Client: My target is a thermonuclease family protein from Candidatus Nanohaloarchaeota archaeon SVXNc, possibly just one domain of it.

Target sequence: MASGCIASQEATVVDVADGDTVDVRFNGSVETVRLIGVDTPEIHTEVSPEEFNVPDTEEGRRCLSNWAEKSSRKAKKLEAQEVRLAHNGERGTYGRLLGYLYVENRSTSFNYMLVEEGYARVYESRFKQRSLFLEAQTRAKLNNRGVWSCN

Starting nanobody: QVQLVESGGGLVQAGGSLRLSCAASGRTFIIYAMGWFRQAPGKEREFVAAIIREVDITYYADSVKGRFTISRDNAKNTVYLQMNSLKPEDTAVYYCAANNHDVIISNYEEWLYWGQGTQVTVSS

Folding the sequences together gives this model.
Amino acid sequence: MASGCIASQEATVVDVADGDTVDVRFNGSVETVRLIGVDTPEIHTEVSPEEFNVPDTEEGRRCLSNWAEKSSRKAKKLEAQEVRLAHNGERGTYGRLLGYLYVENRSTSFNYMLVEEGYARVYESRFKQRSLFLEAQTRAKLNNRGVWSCN
Amino acid sequence: QVQLVESGGGLVQAGGSLRLSCAASGRTFIIYAMGWFRQAPGKEREFVAAIIREVDITYYADSVKGRFTISRDNAKNTVYLQMNSLKPEDTAVYYCAANNHDVIISNYEEWLYWGQGTQVTVSS
Repeated sequence: MASGCIASQEATVVDVADGDTVDVRFNGSVETVRLIGVDTPEIHTEVSPEEFNVPDTEEGRRCLSNWAEKSSRKAKKLEAQEVRLAHNGERGTYGRLLGYLYVENRSTSFNYMLVEEGYARVYESRFKQRSLFLEAQTRAKLNNRGVWSCN
Repeated sequence: QVQLVESGGGLVQAGGSLRLSCAASGRTFIIYAMGWFRQAPGKEREFVAAIIREVDITYYADSVKGRFTISRDNAKNTVYLQMNSLKPEDTAVYYCAANNHDVIISNYEEWLYWGQGTQVTVSS
């Protein structure tokens, strides 16, 4: 694999932890993949309204919690599906593989769809598709999609 | 908007090779993917290969896997289709395509920008 290149591999989604973390199987092994560029609201812990520019009120927290469940349900639809995993071997601090998931036959990633539809905010980090993700987030905000409907 | 200009077509004997090029110009910051389709007389335009911008994801029609390779040169904003082991059934007009939105890769009706096409003829 050339330095700085992202290679792709066929994989099967075998489990979904939340909207931005999935387990995939490829080459006979299971890997936990953290989706590059996205941050979905927490489903099993208290949400962080400030990260999504939502007022810290019962109504705001409830709205974000509802979207956290919707984000997780959207990601769970990937279970048992064949996907293309694009990565360059980088891992986060917990050893999760950082990657993009492409559902077969689409020109954009599942990561991108999460941002475009308002299931996730762009995670502030350096990644190749950052400019595309920020444009998608702006559209989602302007159209009050997903979590952006909570403020 | 985006202009796509193909080159590299021609006449070649079966078993031979050709390399097609597609240069994109204009406002290319909106392009997500580029690809190649082909159309033989009397047939529908069919998918050949595609490459996703800024990630190393490529797609190939089953009929060309192992023989054709799509690649890109970001500095020239150009994609290439290396066609090896050519067969008479590869004879077609080859079209470069690009999109600025999410598409189903194999569905030519969803792609927005197209070149004028370049003829590839493979003689037996």

How does the nanobody sit?

Consultant: The structures and binding changes here are all predictions, not measurements. Numbering is sequential along each chain, not by an antibody scheme.

In CDR2, Ile52, Val55 and Ile57 gather around the target's Tyr102, on a strand. CDR3 follows the target loop from Asn105 to Thr108, hydrogen bonding to its backbone. In CDR1, Tyr32 reaches the target's helical residues Tyr112 and Leu132.

Client: What does p.Val55Ile/p.Asn99Leu do?

Consultant: It is predicted to impair binding severely, and no reliable pose emerges. The binder's Val55 rests against target Ile6, Tyr100 and Tyr102, while Asn99 in CDR3 has no steady partner. Added bulk at either site could cause crowding, but this pair cannot tell us which.

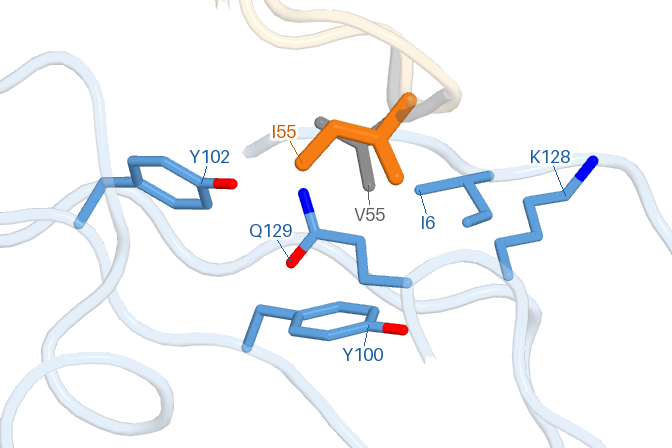
The p.Val55Ile site near target Ile6, Tyr100 and Tyr102, with the old side chain gray, the new one orange and target residues blue. Here and below, any dashes link polar atoms that lie close in one sampled model; the text goes by what most predictions agree on, which may be fewer bonds.

Client: And p.Tyr32Asn/p.Ile57Asn?

Consultant: Predicted binding is much weaker, with no dependable placement. In the parent sequence, Tyr32 packs against target Thr108, Tyr112 and Leu132, and Ile57 against Ser8, Arg84, Ala86 and Tyr102. Small, polar asparagine is probably a poor substitute for so much nonpolar surface.

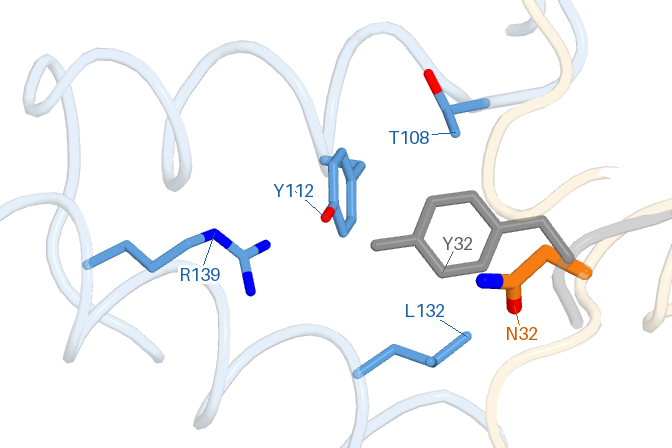
The p.Tyr32Asn mutation overlaid on the parent pose, with target Thr108, Tyr112 and Leu132.

Client: How does p.Glu54Trp/p.Ile57Asp fare?

Consultant: This design is predicted to impair binding greatly, leaving its position uncertain. The binder's Glu54 only grazes target Ile6, Lys128, Gln129 and Leu132, and tryptophan may not fit there. Aspartate at 57 puts a charge where a hydrocarbon packed. Either could be responsible.

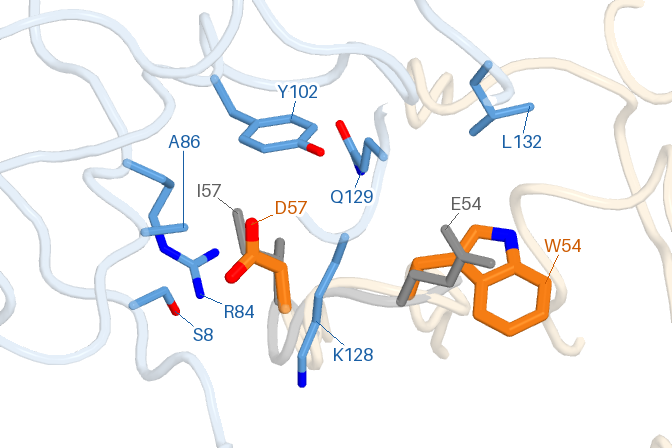
The p.Glu54Trp/p.Ile57Asp mutations overlaid on the parent pose, with target Arg84, Tyr102, Lys128 and Gln129.

Client: What about p.Tyr59His/p.Asp102Ser?

Consultant: Predicted binding is far weaker, without a trustworthy pose. The binder's Tyr59 lies against target Asn105, and its Asp102 forms a salt bridge with Arg106 and hydrogen bonds to Ser107 and Thr108. Both mutations alter the hold on one target loop, and their effects cannot be separated.

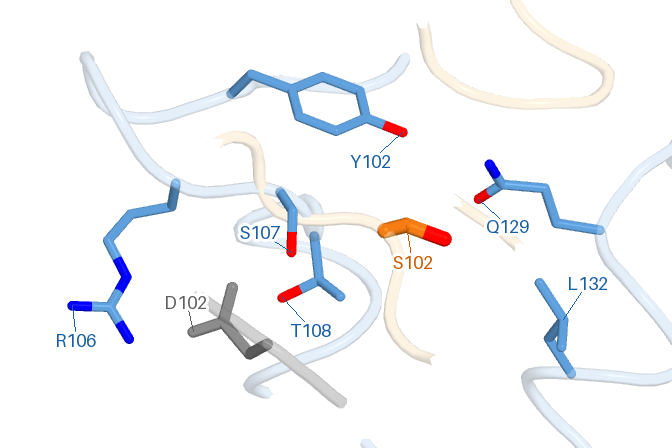
The p.Asp102Ser mutation overlaid on the parent pose, with target Arg106, Ser107 and Thr108.

Client: And p.Ile57Trp/p.Thr58Glu?

Consultant: Again predicted binding is much weaker, and the nanobody has no clear placement. Tryptophan may be too large for Ile57's spot beside target Ala86 and Tyr102. The binder's Thr58 bonds to target Arg84 through its backbone, so that bond has no need of glutamate's charge.

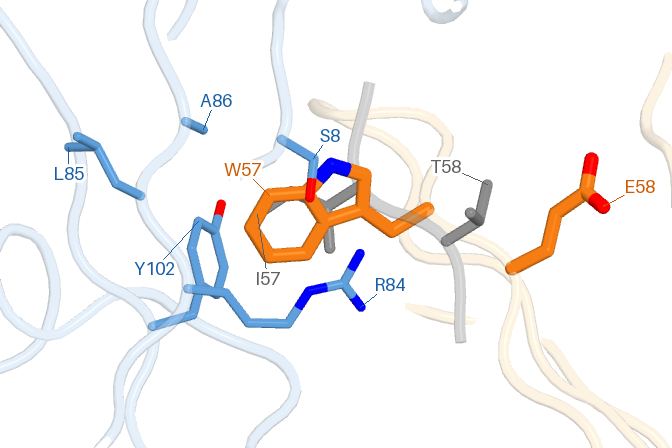
The p.Ile57Trp/p.Thr58Glu sites with target Ser8, Arg84, Ala86 and Tyr102.

Client: What happens with p.Ala33Val?

Consultant: It is predicted to impair binding. Alanine in CDR1 just brushes target Ser107, whereas valine packs against it, and binder Ile105 gains contact with Arg106. However, binder Tyr32 loses its packing on target Tyr112, and Asp102 its packing on Arg106. The larger side chain seems to displace its neighbors.

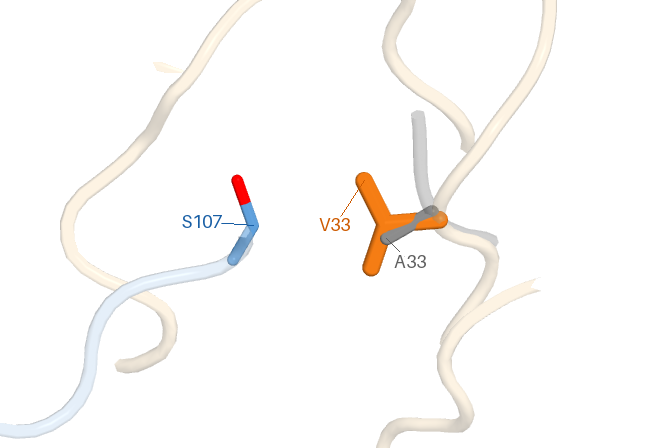
The p.Ala33Val site beside target Ser107.

Client: And p.Asp102Glu?

Consultant: Predicted binding is weaker. Glutamate keeps the salt bridge to target Arg106 and the hydrogen bonds, but stops packing on Thr108. CDR2 gains contacts with target Ile6, Ala7 and Ser8, while Val55 loses target Tyr100 and Thr58 loses Arg84. The longer side chain may shift the nanobody, though these exchanges do not clearly explain the decline.

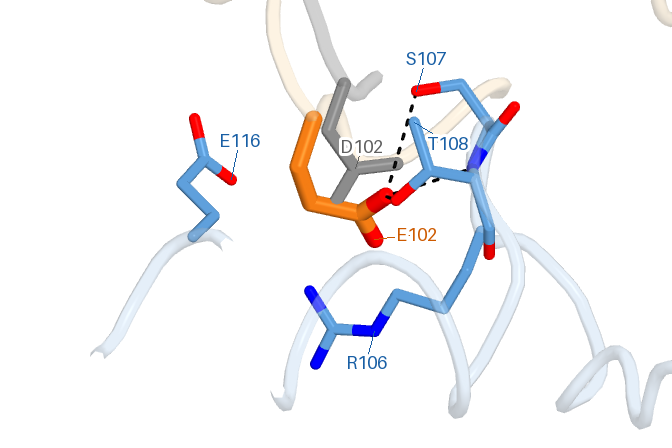
The p.Asp102Glu site with target Arg106, Ser107 and Thr108.

Client: What about p.Asp102Glu/p.Ile105Thr?

Consultant: The pair is predicted to impair binding heavily, and no credible pose remains. The binder's Ile105 packs on target Asn105 and Ser107 and pairs backbones with Asn105. Since glutamate alone costs less, the smaller, more polar threonine probably adds to the damage.

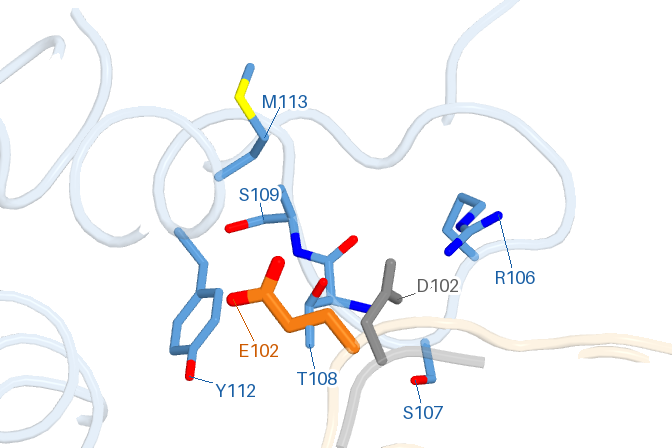
The p.Asp102Glu mutation overlaid on the parent pose, with target Arg106, Ser107, Thr108 and Tyr112.

Client: And p.Asn99Leu alone?

Consultant: Predicted binding is weaker. Unlike asparagine, leucine packs on target Ser107, but binder Asp102 loses hydrogen bonds to Ser107 and Thr108, suggesting a disturbed CDR3. The loss is smaller than with p.Val55Ile included, so isoleucine at 55 likely did harm too.

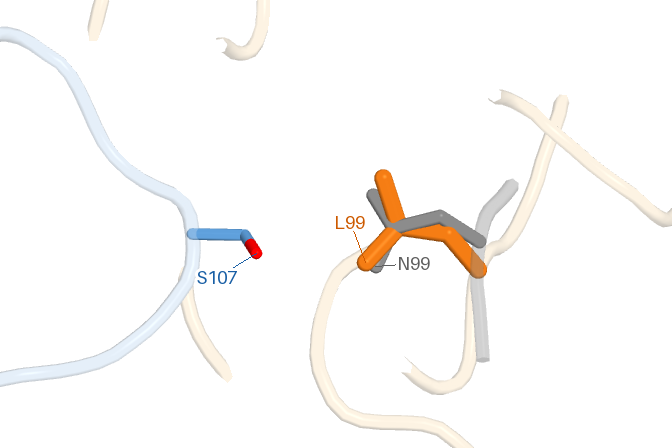
The p.Asn99Leu site beside target Ser107.

Client: How does p.Thr58Trp/p.Val103Gln compare?

Consultant: Predicted binding is essentially unchanged, so the parent sequence stays. Tryptophan keeps the backbone bond to target Arg84 and reaches Ile6 and Gln9, while glutamine preserves the backbone bonds to Ser107. Elsewhere, binder Tyr59 gains Arg84, but Ile57 loses Ser8 and Asp102 loosens its hold. Positions that bond through their backbone may allow some freedom of side chain.

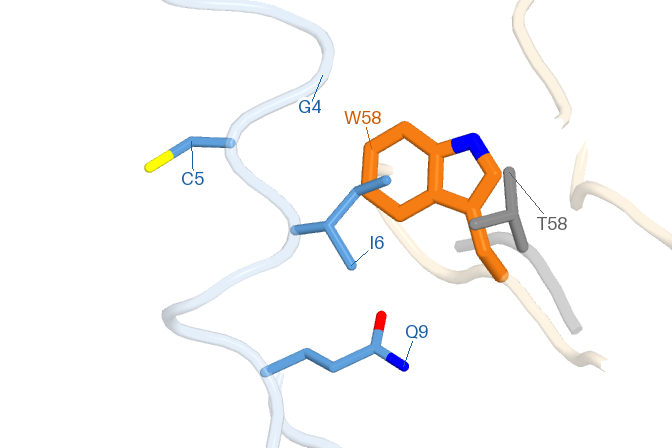
The p.Thr58Trp site with target Gly4, Cys5, Ile6 and Gln9.

Client: And p.Ile57Val/p.Thr58Pro?

Consultant: Predicted binding is far weaker, with no settled pose. Valine shortens the side chain that meets target Tyr102. Proline restricts the backbone and lacks an amide hydrogen, which could disrupt the bond to target Arg84. Their shares of the loss are unknown.

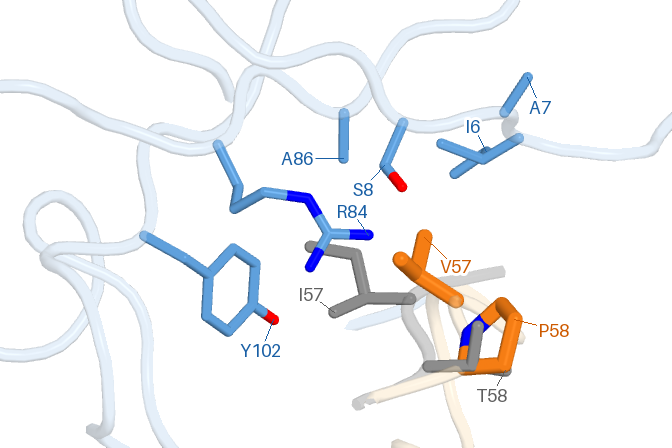
The p.Ile57Val/p.Thr58Pro mutations overlaid on the parent pose, with target Ser8, Arg84, Ala86 and Tyr102.

Client: What does p.Ile57Gly do?

Consultant: By itself, it is predicted to impair binding drastically, and the placement becomes unreliable. Glycine removes the side chain that packs on target Ser8, Arg84, Ala86 and Tyr102, and makes CDR2 more flexible. This is direct support for Ile57 as an anchor.

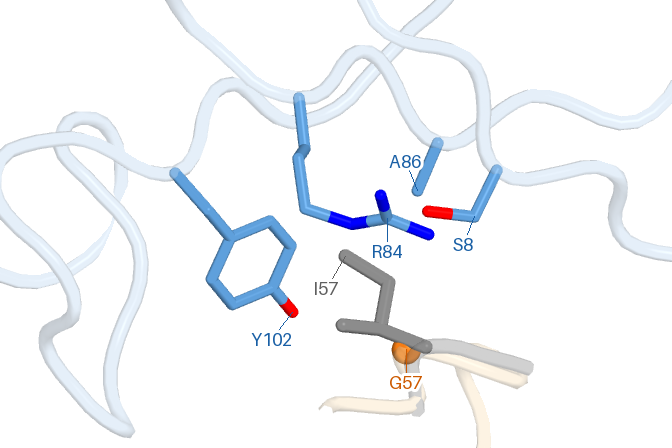
The p.Ile57Gly site with target Ser8, Arg84, Ala86 and Tyr102.

Client: And p.Tyr32Met/p.Asp102Gly?

Consultant: This design is predicted to improve binding and becomes the parent sequence. Methionine keeps tyrosine's packing on target Thr108, Tyr112 and Leu132, without the hydrogen bond to Tyr112. Glycine gives up aspartate's salt bridge and hydrogen bonds, and its backbone bonds to target Glu116 instead.

Elsewhere, binder Arg27 gains a salt bridge to target Glu135, Arg53 packs on Leu132, and Glu54 pairs backbones with Ile6, while Val55 loses Tyr100 and Thr58 loses Arg84. Glycine may let CDR3 settle in a way that serine and glutamate cannot, but neither mutation can be credited alone.

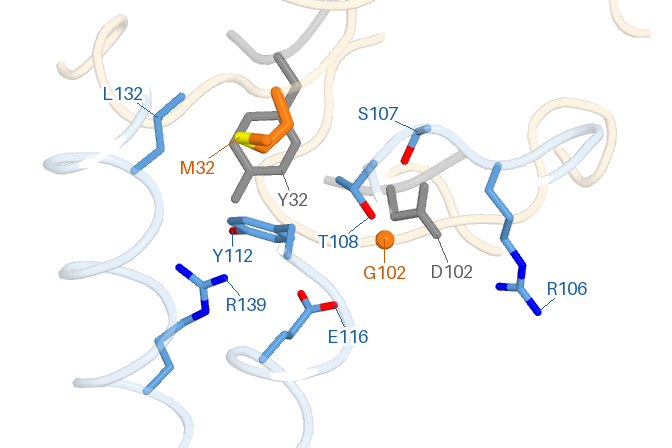
The p.Tyr32Met/p.Asp102Gly sites with target Arg106, Thr108, Tyr112, Glu116 and Leu132.

Client: What about p.Ile51Phe/p.Ile57Leu?

Consultant: Against the new parent sequence, predicted binding is much weaker, with no convincing pose. The binder's Ile51 hardly meets target Met1, so phenylalanine might instead disturb CDR2 itself. Leucine matches Ile57 in size but branches differently, and may fit target Ser8, Arg84 and Tyr102 less well.

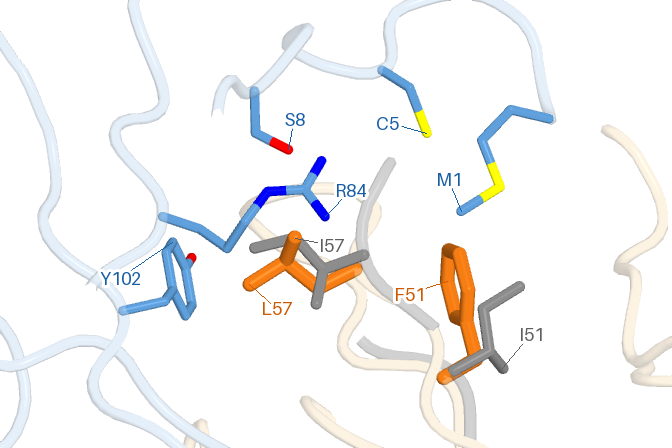
The p.Ile51Phe/p.Ile57Leu mutations overlaid on the parent pose, with target Met1, Ser8, Arg84 and Tyr102.

Client: And p.Val55Phe?

Consultant: It is predicted to impair binding sharply. Phenylalanine keeps valine's contacts with target Ile6 and Tyr102 and adds Ala86 and Tyr100. Yet binder Glu54 and Asp56 lose their backbone pairing with Ile6, and Arg53 leaves Leu132. The ring appears to wedge CDR2 away, consistent with the suspicion about isoleucine here.

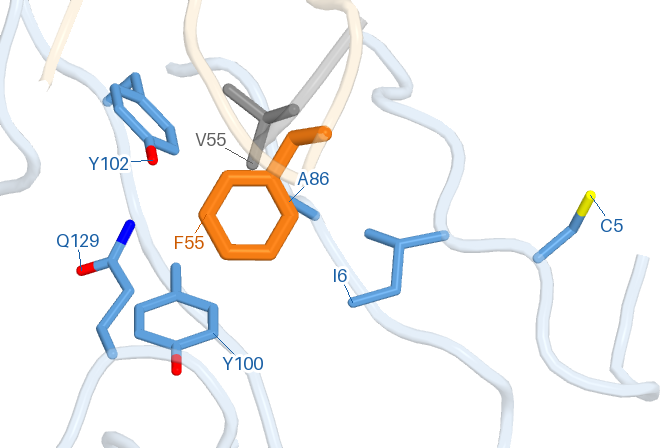
The p.Val55Phe site with target Ile6, Ala86, Tyr100 and Tyr102.

Client: How does p.Glu54Asp fare?

Consultant: Predicted binding is stronger, and this becomes the parent sequence. Aspartate retains the backbone pairing with target Ile6 and the packing on Lys128, and adds a hydrogen bond to Gln129. Binder Arg53 also bonds to Gln129, and Tyr59 to the backbone of Asn105, although Arg27 loses its salt bridge to Glu135. The shorter side chain probably places the same charge more snugly.

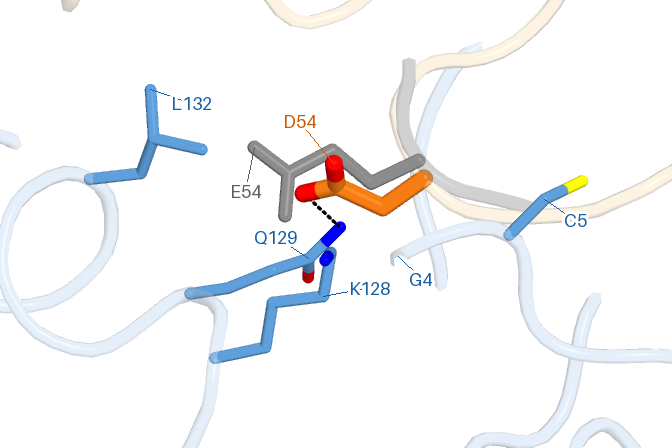
The p.Glu54Asp site with target Lys128, Gln129 and Leu132.

Client: And p.Asp56Ser/p.Asn100Gln?

Consultant: Together they are predicted to impair binding substantially. The binder's Asp56 pairs backbones with target Ile6 and packs on and bonds to Ser8. Serine keeps only a reduced hold on that stretch. Binder Asn100 bonds through its backbone to target Tyr112 and Arg139, which glutamine merely skims. Asp54 also loses its bonds to Ile6 and Gln129, and new contacts from Met32, Val55 and Tyr59 evidently do not compensate. Either mutation could drive the loss.

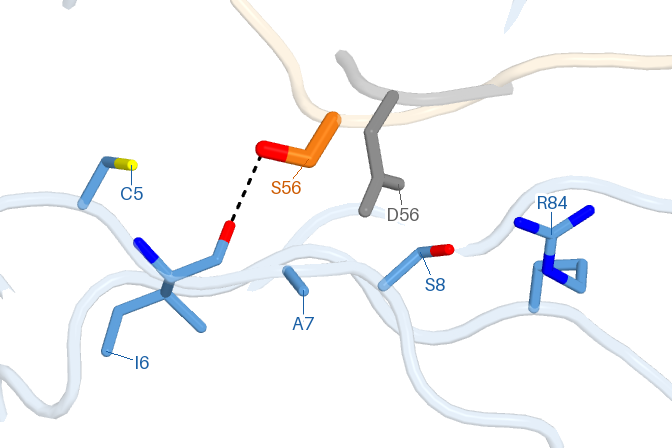
The p.Asp56Ser site with target Ile6, Ala7, Ser8 and Arg84.

Client: Which design comes out best overall?

Consultant: The one carrying p.Tyr32Met/p.Glu54Asp/p.Asp102Gly. Its predicted binding is far stronger than that of the starting nanobody, and its interface is modelled with confidence.

Final sequence: QVQLVESGGGLVQAGGSLRLSCAASGRTFIIMAMGWFRQAPGKEREFVAAIIRDVDITYYADSVKGRFTISRDNAKNTVYLQMNSLKPEDTAVYYCAANNHGVIISNYEEWLYWGQGTQVTVSS

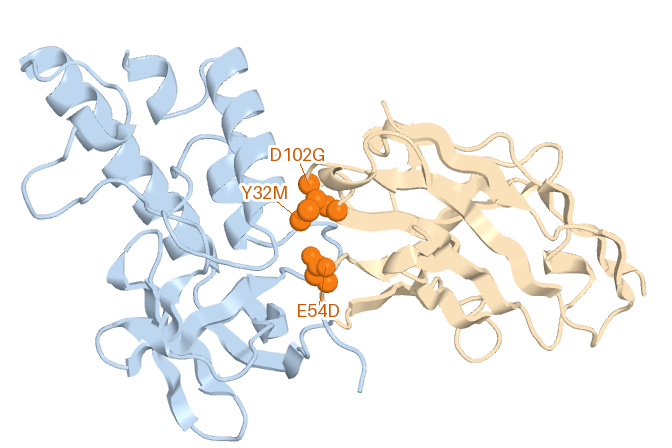
The whole final complex, with the target pale blue, the nanobody pale orange and the side chains that differ from the start as orange spheres.

Client: So what does this target want from a binder?

Consultant: The predictions favor compact hydrophobic side chains around target Tyr102, supplied by binder Ile52, Val55 and Ile57. Every design that replaces Ile57 has much weaker predicted binding, though only glycine appears alone. Beside them, the predictions favor short acidic residues, Asp54 and Asp56, whose backbones pair with target Ile6 and whose side chains reach Gln129 and Ser8, respectively.

Toward the target's helices, they favor Met32, packed on Tyr112 and Leu132, together with Gly102, bonded to Glu116. In the rest of CDR3, Asn100 holds target Tyr112 and Arg139, while His101, Val103 and Ile105 make backbone bonds to the loop around Ser107, with Ile105 adding nonpolar packing. Binder positions 58 and 103 look more tolerant.

The predictions argue against extra bulk at binder positions 33, 55 and 99, glutamate at 102, and replacing Ile57. A new contact seems to be a poor trade when it costs the neighboring residues their hydrogen bonds or packing.